# Editing a nanobody against ribosomal protein eL38

A phenylalanine on a loop, flanked by acidic residues, marks this site on the large ribosomal subunit protein eL38z/eL38y from Pentapetalae. The binder is a nanobody, numbered sequentially along its chain. All structures are computed, and every change in binding is a model's estimate rather than a measurement.

Target: MPKQIHEIKDFLLTARRKDARSVKIKRSKDIVKFKVRCSRYLYTLCVFDQEKADKLKQSLPPGLSVQDL

Starting nanobody: QVQLVESGGGLVQTGDSLRLSCAASGRTLSDYIMGWFRQAPGKERELVAAIMRGSGSTYYADFAKGRFTISRDNAKNMLYLRMSSLKPEDTAVYYCAASSSRLVTTGASSFDYWGQGTQVTVSS

Backbone model:
């Protein structure tokens, strides 16, 4: 079941969980969605700027599989 | 500083349409990311839709997709939310909000300026 995360800090905490498997980044014109897959839920953060989204991508845990679509 | 005043709320029936308006003064809306939030009793404010500065790209929450349309009129300095196929769960106070921040998410903390809110009540 998908869940929406509204704060970057909460998203990064979620991505650092032991059960976080992967992150998919879905980009559109001015909106970037980060989707972290955990055991039970898919958690989504929306960022309304491509440049700031790129900086967030750099903050993702190094061992996590990242697919930038 | 921008001032925001919402209008157009009211009591409607399931299936009805309603257009909310937000009049801005002090600053031009096109300089901000603009959004509509809603807050039902006992719940936190949640983003309904947003419109990006410059480009005018739009974002819609999943519950709003296909039913709600955000738009702006830069000449009149107005923001709108057209709501159709209204349901009782759409009952809430609706807020117009603006952000000048470079880092904006779907969270209310990303928005700096807020209107007073307008009540929308959808009866079954």
């Amino acid at each position: 079941m998908p869940k929406q995360i509204h704060e970057i800090k909460d998203f990064l905490l979620t991505a650092r969980r032991k059960d976080a498997r992967s992150v998919k980044i879905k980009r559109s014109k001015d909106i970037v969605k980060f989707k972290v897959r955990c055991s039970r839920y898919l958690y989504t953060l929306c960022v309304f700027d491509q440049e700031k989204a790129d900086k967030l991508k750099q903050s993702l845990p190094p061992g996590l599989s990242v697919q930038d679509l | 500083q921008v001032q925001l005043v919402e209008s157009g709320g009211g009591l409607v029936q399931t299936g009805d349409s309603l257009r909310l308006s937000c009049a801005a003064s002090g600053r031009t809306l096109s300089d901000y990311i603009m959004g509509w939030f809603r807050q039902a009793p006992g719940k936190e404010r949640e983003l309904v839709a947003a419109i990006m500065r410059g480009s005018g790209s739009t974002y819609y929450a999943d519950f709003a997709k296909g039913r709600f349309t955000i738009s702006r009129d830069n000449a009149k300095n107005m923001l709108y939310l057209r709501m159709s196929s209204l349901k009782p769960e759409d009952t809430a106070v609706y807020y117009c909000a603006a952000s000048s921040s470079r880092l904006v998410t779907t969270g209310a903390s990303s928005f700096d300026y807020w209107g007073q809110g307008t009540q929308v009540t959808v009866s079954s």

The starting design grips the target's Phe48 from CDR2, CDR3 and the framework. Each trial edits the incumbent, the best design so far, and is compared with it. Edited positions always belong to the binder.

## 1. Positions 58, 104 and 106

Threonine 58 goes to alanine, valine 104 to tryptophan and threonine 106 to isoleucine. In CDR3, Val104 packs and pairs backbones with the target's Phe48, while Thr106 hydrogen-bonds to its His6. Thr58 grazes target Ile31.

The variant's predicted affinity sinks below the incumbent's. No reliable pose emerges; tryptophan may be too bulky, and isoleucine lacks threonine's hydroxyl.

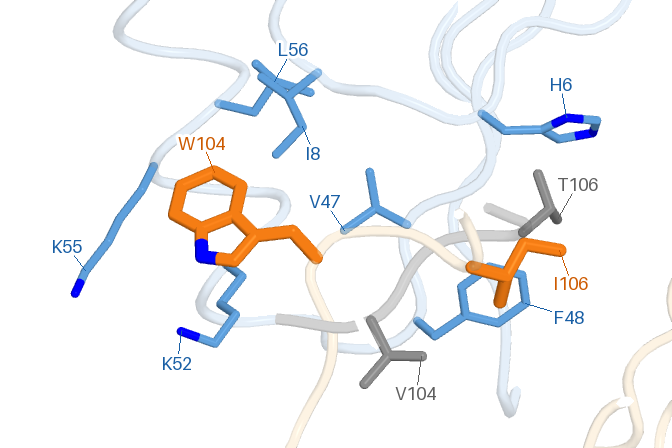
Valine 104 to tryptophan and threonine 106 to isoleucine near His6 and Phe48, with old side chains gray, new ones orange and target residues blue. Dashes in these pictures mark polar contacts in a single prediction; the discussion ignores those that don't recur across predictions.

## 2. Positions 31, 55 and 102

Aspartate 31 goes to isoleucine, serine 55 to lysine and arginine 102 to glutamine. Asp31 has no stable contact, Ser55 hydrogen-bonds to target Asp30, and Arg102 forms salt bridges with target Asp49 and Glu51.

The modelled affinity exceeds the incumbent's, and all three edits carry forward. Ile31 and Lys55 find no steady partner, Gln102 brushes target Lys52, and binder Ser57 adds a backbone hydrogen bond to Asp30. These contacts do not readily explain the gain.

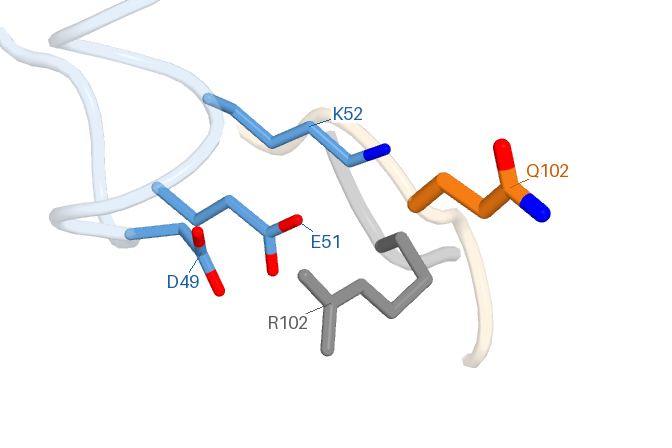
Arginine 102 to glutamine beside target Asp49, Glu51 and Lys52.

## 3. Positions 52, 55 and 102

Methionine 52 goes to phenylalanine, lysine 55 to serine and glutamine 102 to arginine. Met52, in CDR2, lies against target Asp30, Ile31 and Phe48; the other two contribute little contact.

According to the model, these edits likely diminish binding sharply. The pose is uncertain. Two edits restore starting residues, so suspicion falls on the rigid ring, though nothing isolates it.

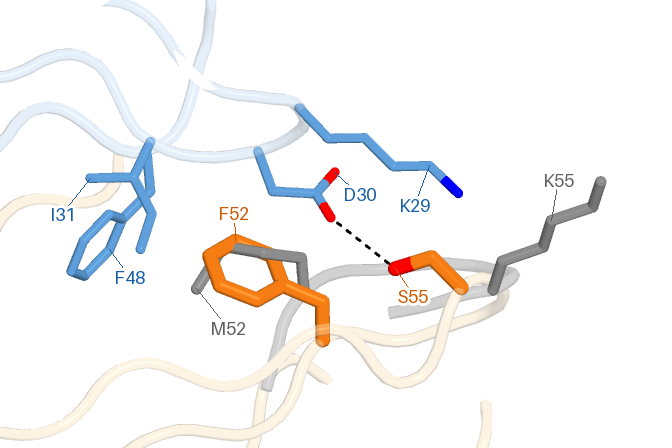
Methionine 52 to phenylalanine and lysine 55 to serine near target Asp30, Ile31 and Phe48.

## 4. Positions 57, 59 and 107

Serine 57 goes to asparagine, tyrosine 59 to glycine and glycine 107 to proline. Ser57 bonds to target Asp30, Tyr59 covers target Cys46 and Phe48, and Gly107 skims target His6 and Glu7.

Predicted affinity falls far below the incumbent's, without a dependable pose. Removing the ring probably costs packing, and proline may distort CDR3.

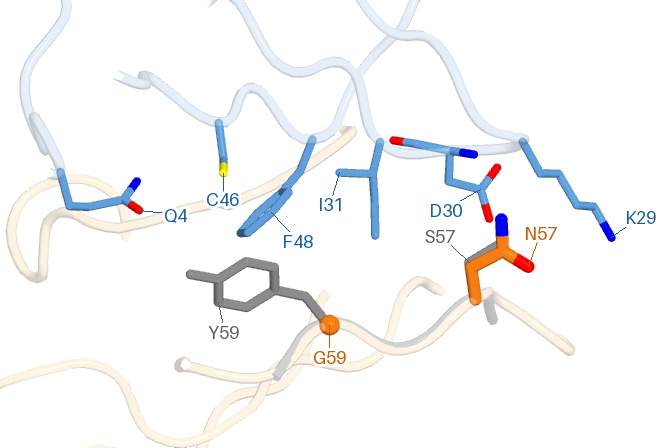
Tyrosine 59 to glycine and serine 57 to asparagine, overlaid on the earlier pose near target Asp30, Cys46 and Phe48.

## 5. Positions 57, 104 and 107

Serine 57 goes to aspartate, valine 104 to phenylalanine and glycine 107 to glutamine. The old residues meet the target at Asp30, at Phe48 and, lightly, at His6 and Glu7.

The computed affinity trails the incumbent's widely, and docking is uncertain. Aspartate may repel Asp30, while the larger CDR3 residues may crowd the interface.

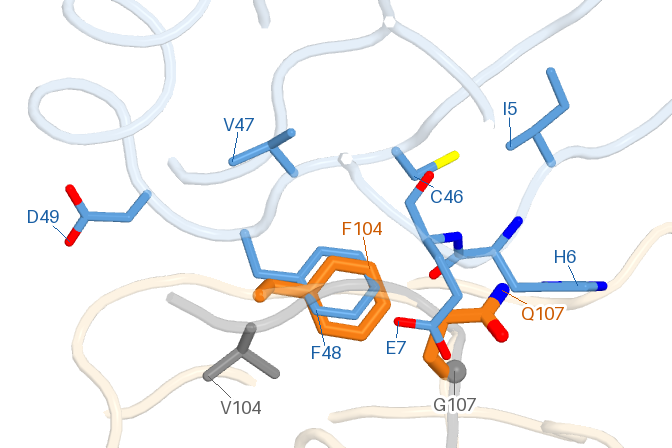
Valine 104 to phenylalanine and glycine 107 to glutamine, overlaid on the earlier pose near target His6, Glu7 and Phe48.

## 6. Positions 29, 52 and 102

Leucine 29 goes to serine, methionine 52 to phenylalanine and glutamine 102 to arginine. Leu29, in CDR1, has no stable target contact, Met52 packs against target Asp30, Ile31 and Phe48, and Gln102 brushes target Lys52.

The model suggests greatly enhanced binding, and this variant becomes the incumbent. Phe52 keeps methionine's partners, and Arg102 bridges to target Asp49. Binder Tyr32 gains hydrogen bonds to Asp49 and the Phe48 backbone, while Tyr59 leaves target Cys46.

Trial 3 also had Phe52 and Arg102, so their value depends on context. This variant differs from it only in Ser29 and Lys55. Ser29 has no steady contact but may reshape CDR1 so that Tyr32 reaches the target.

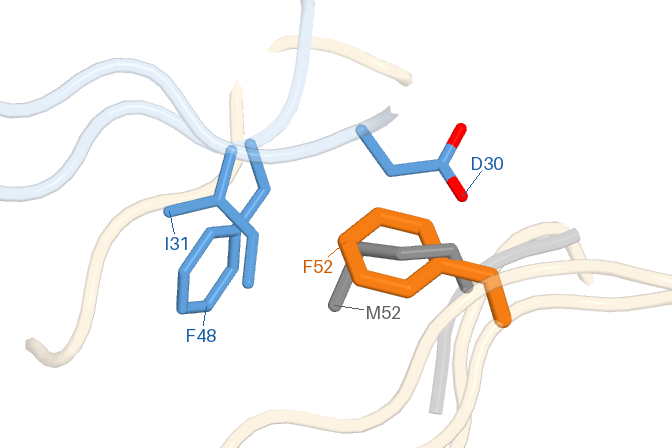
Methionine 52 to phenylalanine beside target Asp30, Ile31 and Phe48.

## 7. Positions 58, 103 and 107

Threonine 58 goes to isoleucine, leucine 103 to isoleucine and glycine 107 to leucine. Leu103 rests on target Lys52; the others graze target Ile31, His6 and Glu7.

Predicted affinity drops well below the incumbent's. Ile103 shifts to Phe48 and Leu107 presses on His6 and Glu7, but binder Tyr32 loses both hydrogen bonds and Thr105 leaves target Leu45. The added bulk plausibly displaces the binder.

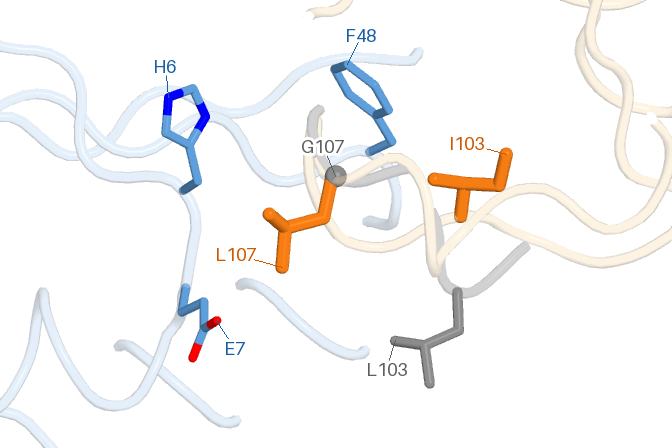
Leucine 103 to isoleucine and glycine 107 to leucine near target His6, Glu7 and Phe48, with the old binder overlaid on the new pose.

## 8. Positions 33, 102 and 104

Isoleucine 33 goes to alanine, arginine 102 to serine and valine 104 to isoleucine. Ile33 and Val104 pack against target Phe48, and Arg102 pairs with target Asp49.

The expected affinity lags far behind the incumbent's. No trustworthy pose results, perhaps because the edits disturb the packing and remove a salt bridge together.

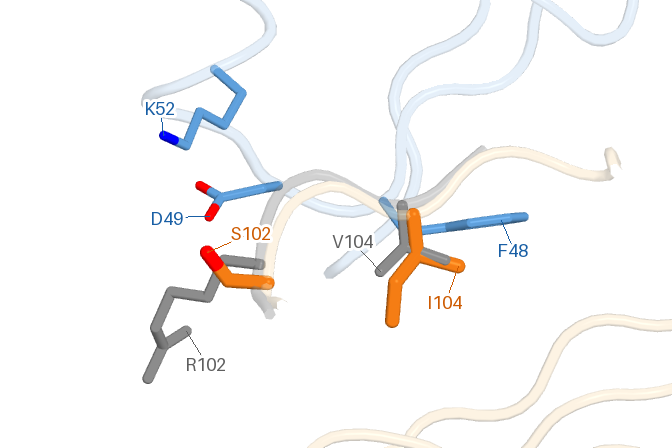
Valine 104 to isoleucine and arginine 102 to serine near target Phe48, Asp49 and Lys52.

## 9. Positions 52, 105 and 107

Phenylalanine 52 goes to tyrosine, threonine 105 to proline and glycine 107 to alanine. Phe52 contacts target Asp30, Ile31 and Phe48. Thr105 bonds to the target's His6 backbone and packs on its Ile8 and Leu45, with Gly107 close by.

The model points to much weaker binding and leaves the pose unresolved. Proline, which cannot donate a hydrogen bond, is a plausible cause.

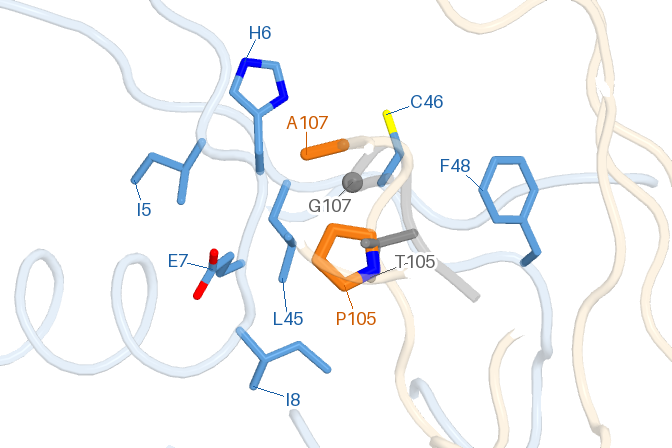
Threonine 105 to proline and glycine 107 to alanine near target His6, Ile8 and Leu45.

## 10. Positions 33, 52 and 109

Isoleucine 33 goes to leucine, phenylalanine 52 to glycine and serine 109 to alanine. The first two flank target Phe48, and Ser109 hydrogen-bonds to target Glu7.

Predicted affinity sinks far below the incumbent's, with no settled pose. Glycine probably leaves a cavity, and alanine cannot keep the side-chain bond.

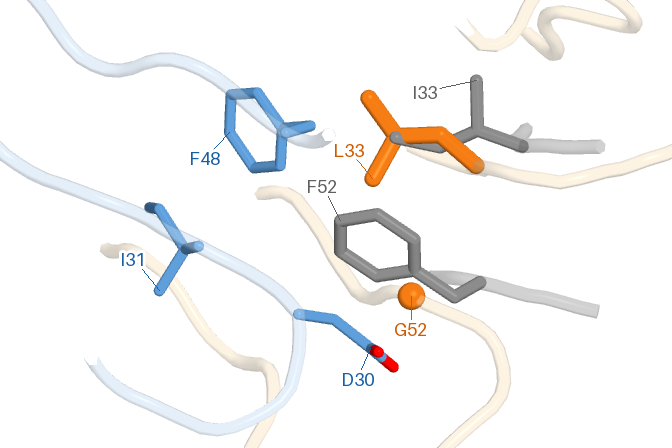
Phenylalanine 52 to glycine and isoleucine 33 to leucine near target Ile31 and Phe48.

## 11. Positions 33 and 109

Isoleucine 33, against target Phe48, goes to valine. Serine 109, bonded to target Glu7, goes to arginine.

The modelled affinity falls well short of the incumbent's. Arg109 makes a salt bridge with Glu7, but the shorter Val33 loses Phe48. The charge pair apparently cannot replace that packing, or arginine brings its own cost.

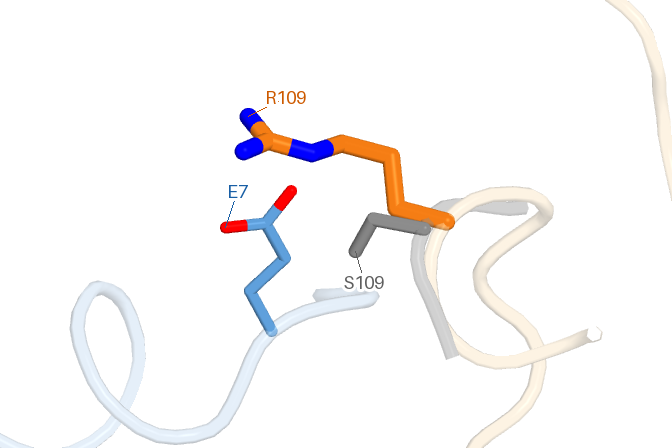
Serine 109 to arginine beside target Glu7.

## 12. Positions 59 and 103

Tyrosine 59 goes to asparagine and leucine 103 to arginine. Tyr59 covers target Ile31 and Phe48, while Leu103 leans on target Lys52.

The model expects binding to diminish greatly and offers no firm pose. Asparagine gives up the aromatic surface, and arginine may repel Lys52.

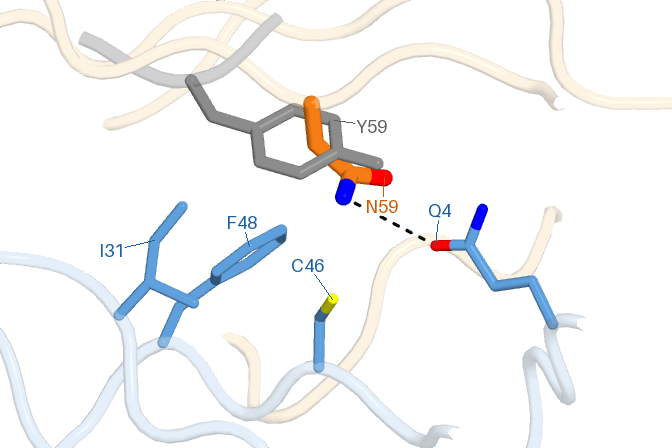
Tyrosine 59 to asparagine near target Ile31, Cys46 and Phe48.

## 13. Positions 57 and 106

Serine 57, bonded to target Asp30, goes to aspartate. Threonine 106, which bonds to target His6 and packs on Cys46 and Phe48, goes to serine.

Predicted affinity ends far below the incumbent's, and the pose is doubtful. As in trial 5, neighbouring carboxylates may repel; serine also lacks threonine's methyl group for packing.

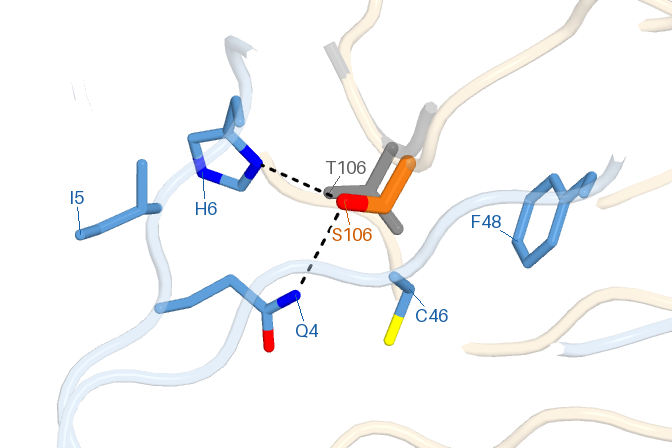
Threonine 106 to serine near target His6, Cys46 and Phe48.

## 14. Positions 55 and 57

Lysine 55 goes to serine and serine 57 to tyrosine. Lys55 only grazes target Lys29, whereas Ser57 hydrogen-bonds to target Asp30.

The computed affinity exceeds the incumbent's, and both edits are kept. Tyr57 spreads across target Ser28, Lys29, Asp30 and Ile31, while Ser55 takes over hydrogen bonding to Asp30. The pair seems to add packing while keeping the carboxylate partnered.

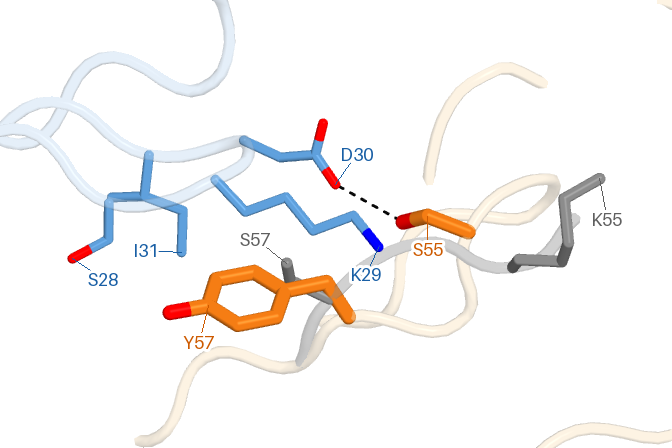
Serine 57 to tyrosine and lysine 55 to serine beside target Ser28, Lys29, Asp30 and Ile31.

## 15. Positions 57 and 105

Tyrosine 57, lying along target Ser28 to Ile31, goes to isoleucine. Threonine 105, which engages target His6, Ile8 and Leu45, goes to asparagine.

The model indicates much poorer binding, with no convincing pose. Isoleucine probably covers less of the loop, and asparagine may suit its hydrophobic neighbours poorly.

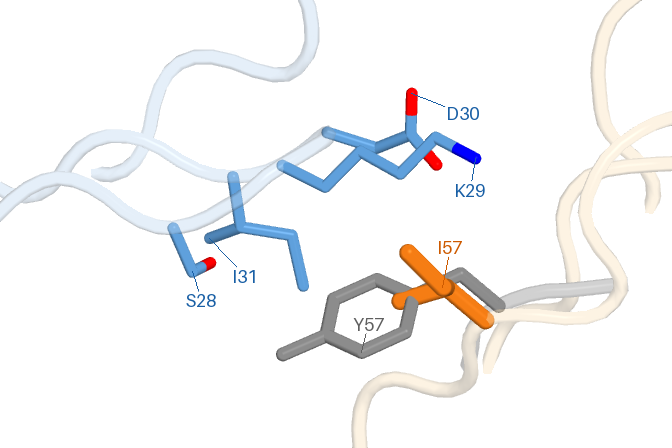
Tyrosine 57 to isoleucine beside target Ser28 to Ile31.

## 16. Positions 32 and 52

Tyrosine 32 goes to arginine and phenylalanine 52 to asparagine. Tyr32 bonds to target Asp49 and the Phe48 backbone; Phe52 packs on target Asp30, Ile31 and Phe48.

Predicted affinity sinks below the incumbent's. Arg32 bridges to Asp49, but Asn52 merely grazes Asp30. Binder Tyr57 moves from target Ser28 and Lys29 onto Phe48, Ala50 replaces Leu47 against that ring, and Tyr59 bonds to target Gln4. The rearrangement appears to compensate only partly.

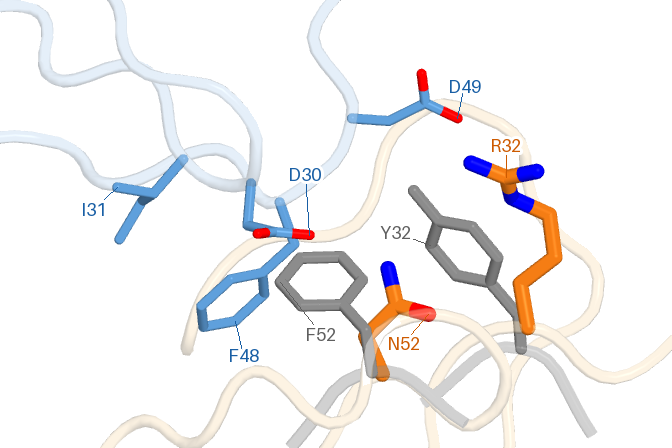
Tyrosine 32 to arginine and phenylalanine 52 to asparagine near target Asp30, Phe48 and Asp49.

## 17. Positions 103, 104 and 106

Leucine 103 goes to glutamate, valine 104 to tryptophan and threonine 106 to alanine. Leu103 contacts target Lys52, Val104 holds Phe48, and Thr106 engages His6, Cys46 and Phe48.

The expected affinity trails the incumbent's by a wide margin, without a credible pose. As in trial 1, bulk at 104 and a missing hydroxyl at 106 are likely causes.

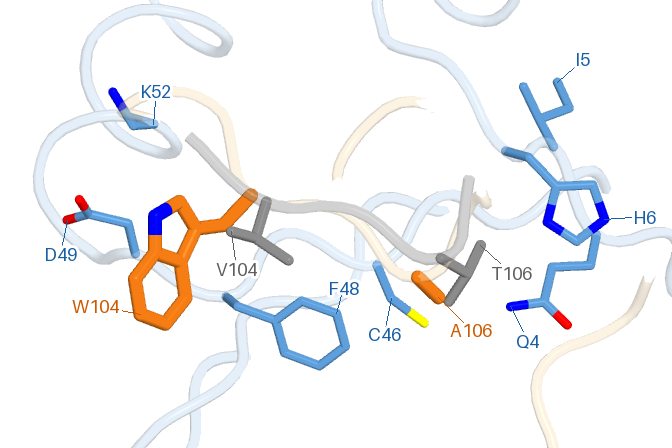
Threonine 106 to alanine and valine 104 to tryptophan near target His6, Cys46 and Phe48.

## The resulting design

The best design comes from trial 14, with a confident modelled interface and far stronger predicted binding than the start. Its net edits are leucine 29 to serine, aspartate 31 to isoleucine, methionine 52 to phenylalanine and serine 57 to tyrosine.

Final nanobody: QVQLVESGGGLVQTGDSLRLSCAASGRTSSIYIMGWFRQAPGKERELVAAIFRGSGYTYYADFAKGRFTISRDNAKNMLYLRMSSLKPEDTAVYYCAASSSRLVTTGASSFDYWGQGTQVTVSS

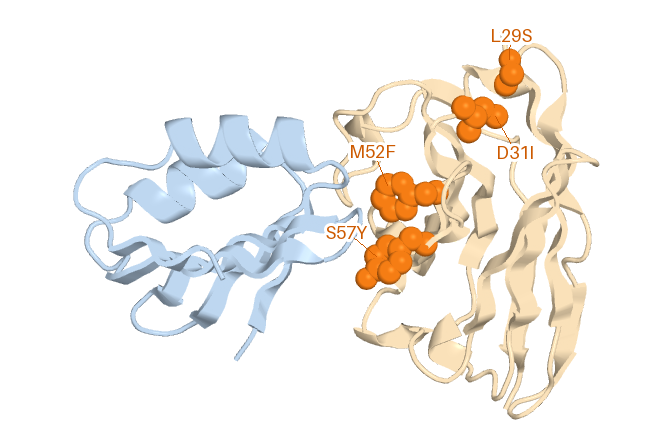
The final complex, with the target pale blue, the binder pale orange and side chains that differ from the start as orange spheres.

## What the target wants

Every trial combines edits, so preferences at single positions remain inferences. The predictions favor a close hydrophobic shell around target Phe48, built from binder Ile33, Leu47, Phe52, Tyr59 and Val104. The target's Asp30 loop suits an aromatic ring at binder position 57 with a small hydrogen-bond donor at 55, while target Asp49 suits binder Tyr32 and Arg102.

In CDR3, the predictions favor Leu103 against target Lys52, threonines at 105 and 106 along target His6, glycine at 107 and serine at 109 facing target Glu7. They disfavor enlarging positions 104 or 107, placing an acid beside target Asp30, putting proline in this stretch of CDR3, and trading packing on Phe48 for a salt bridge.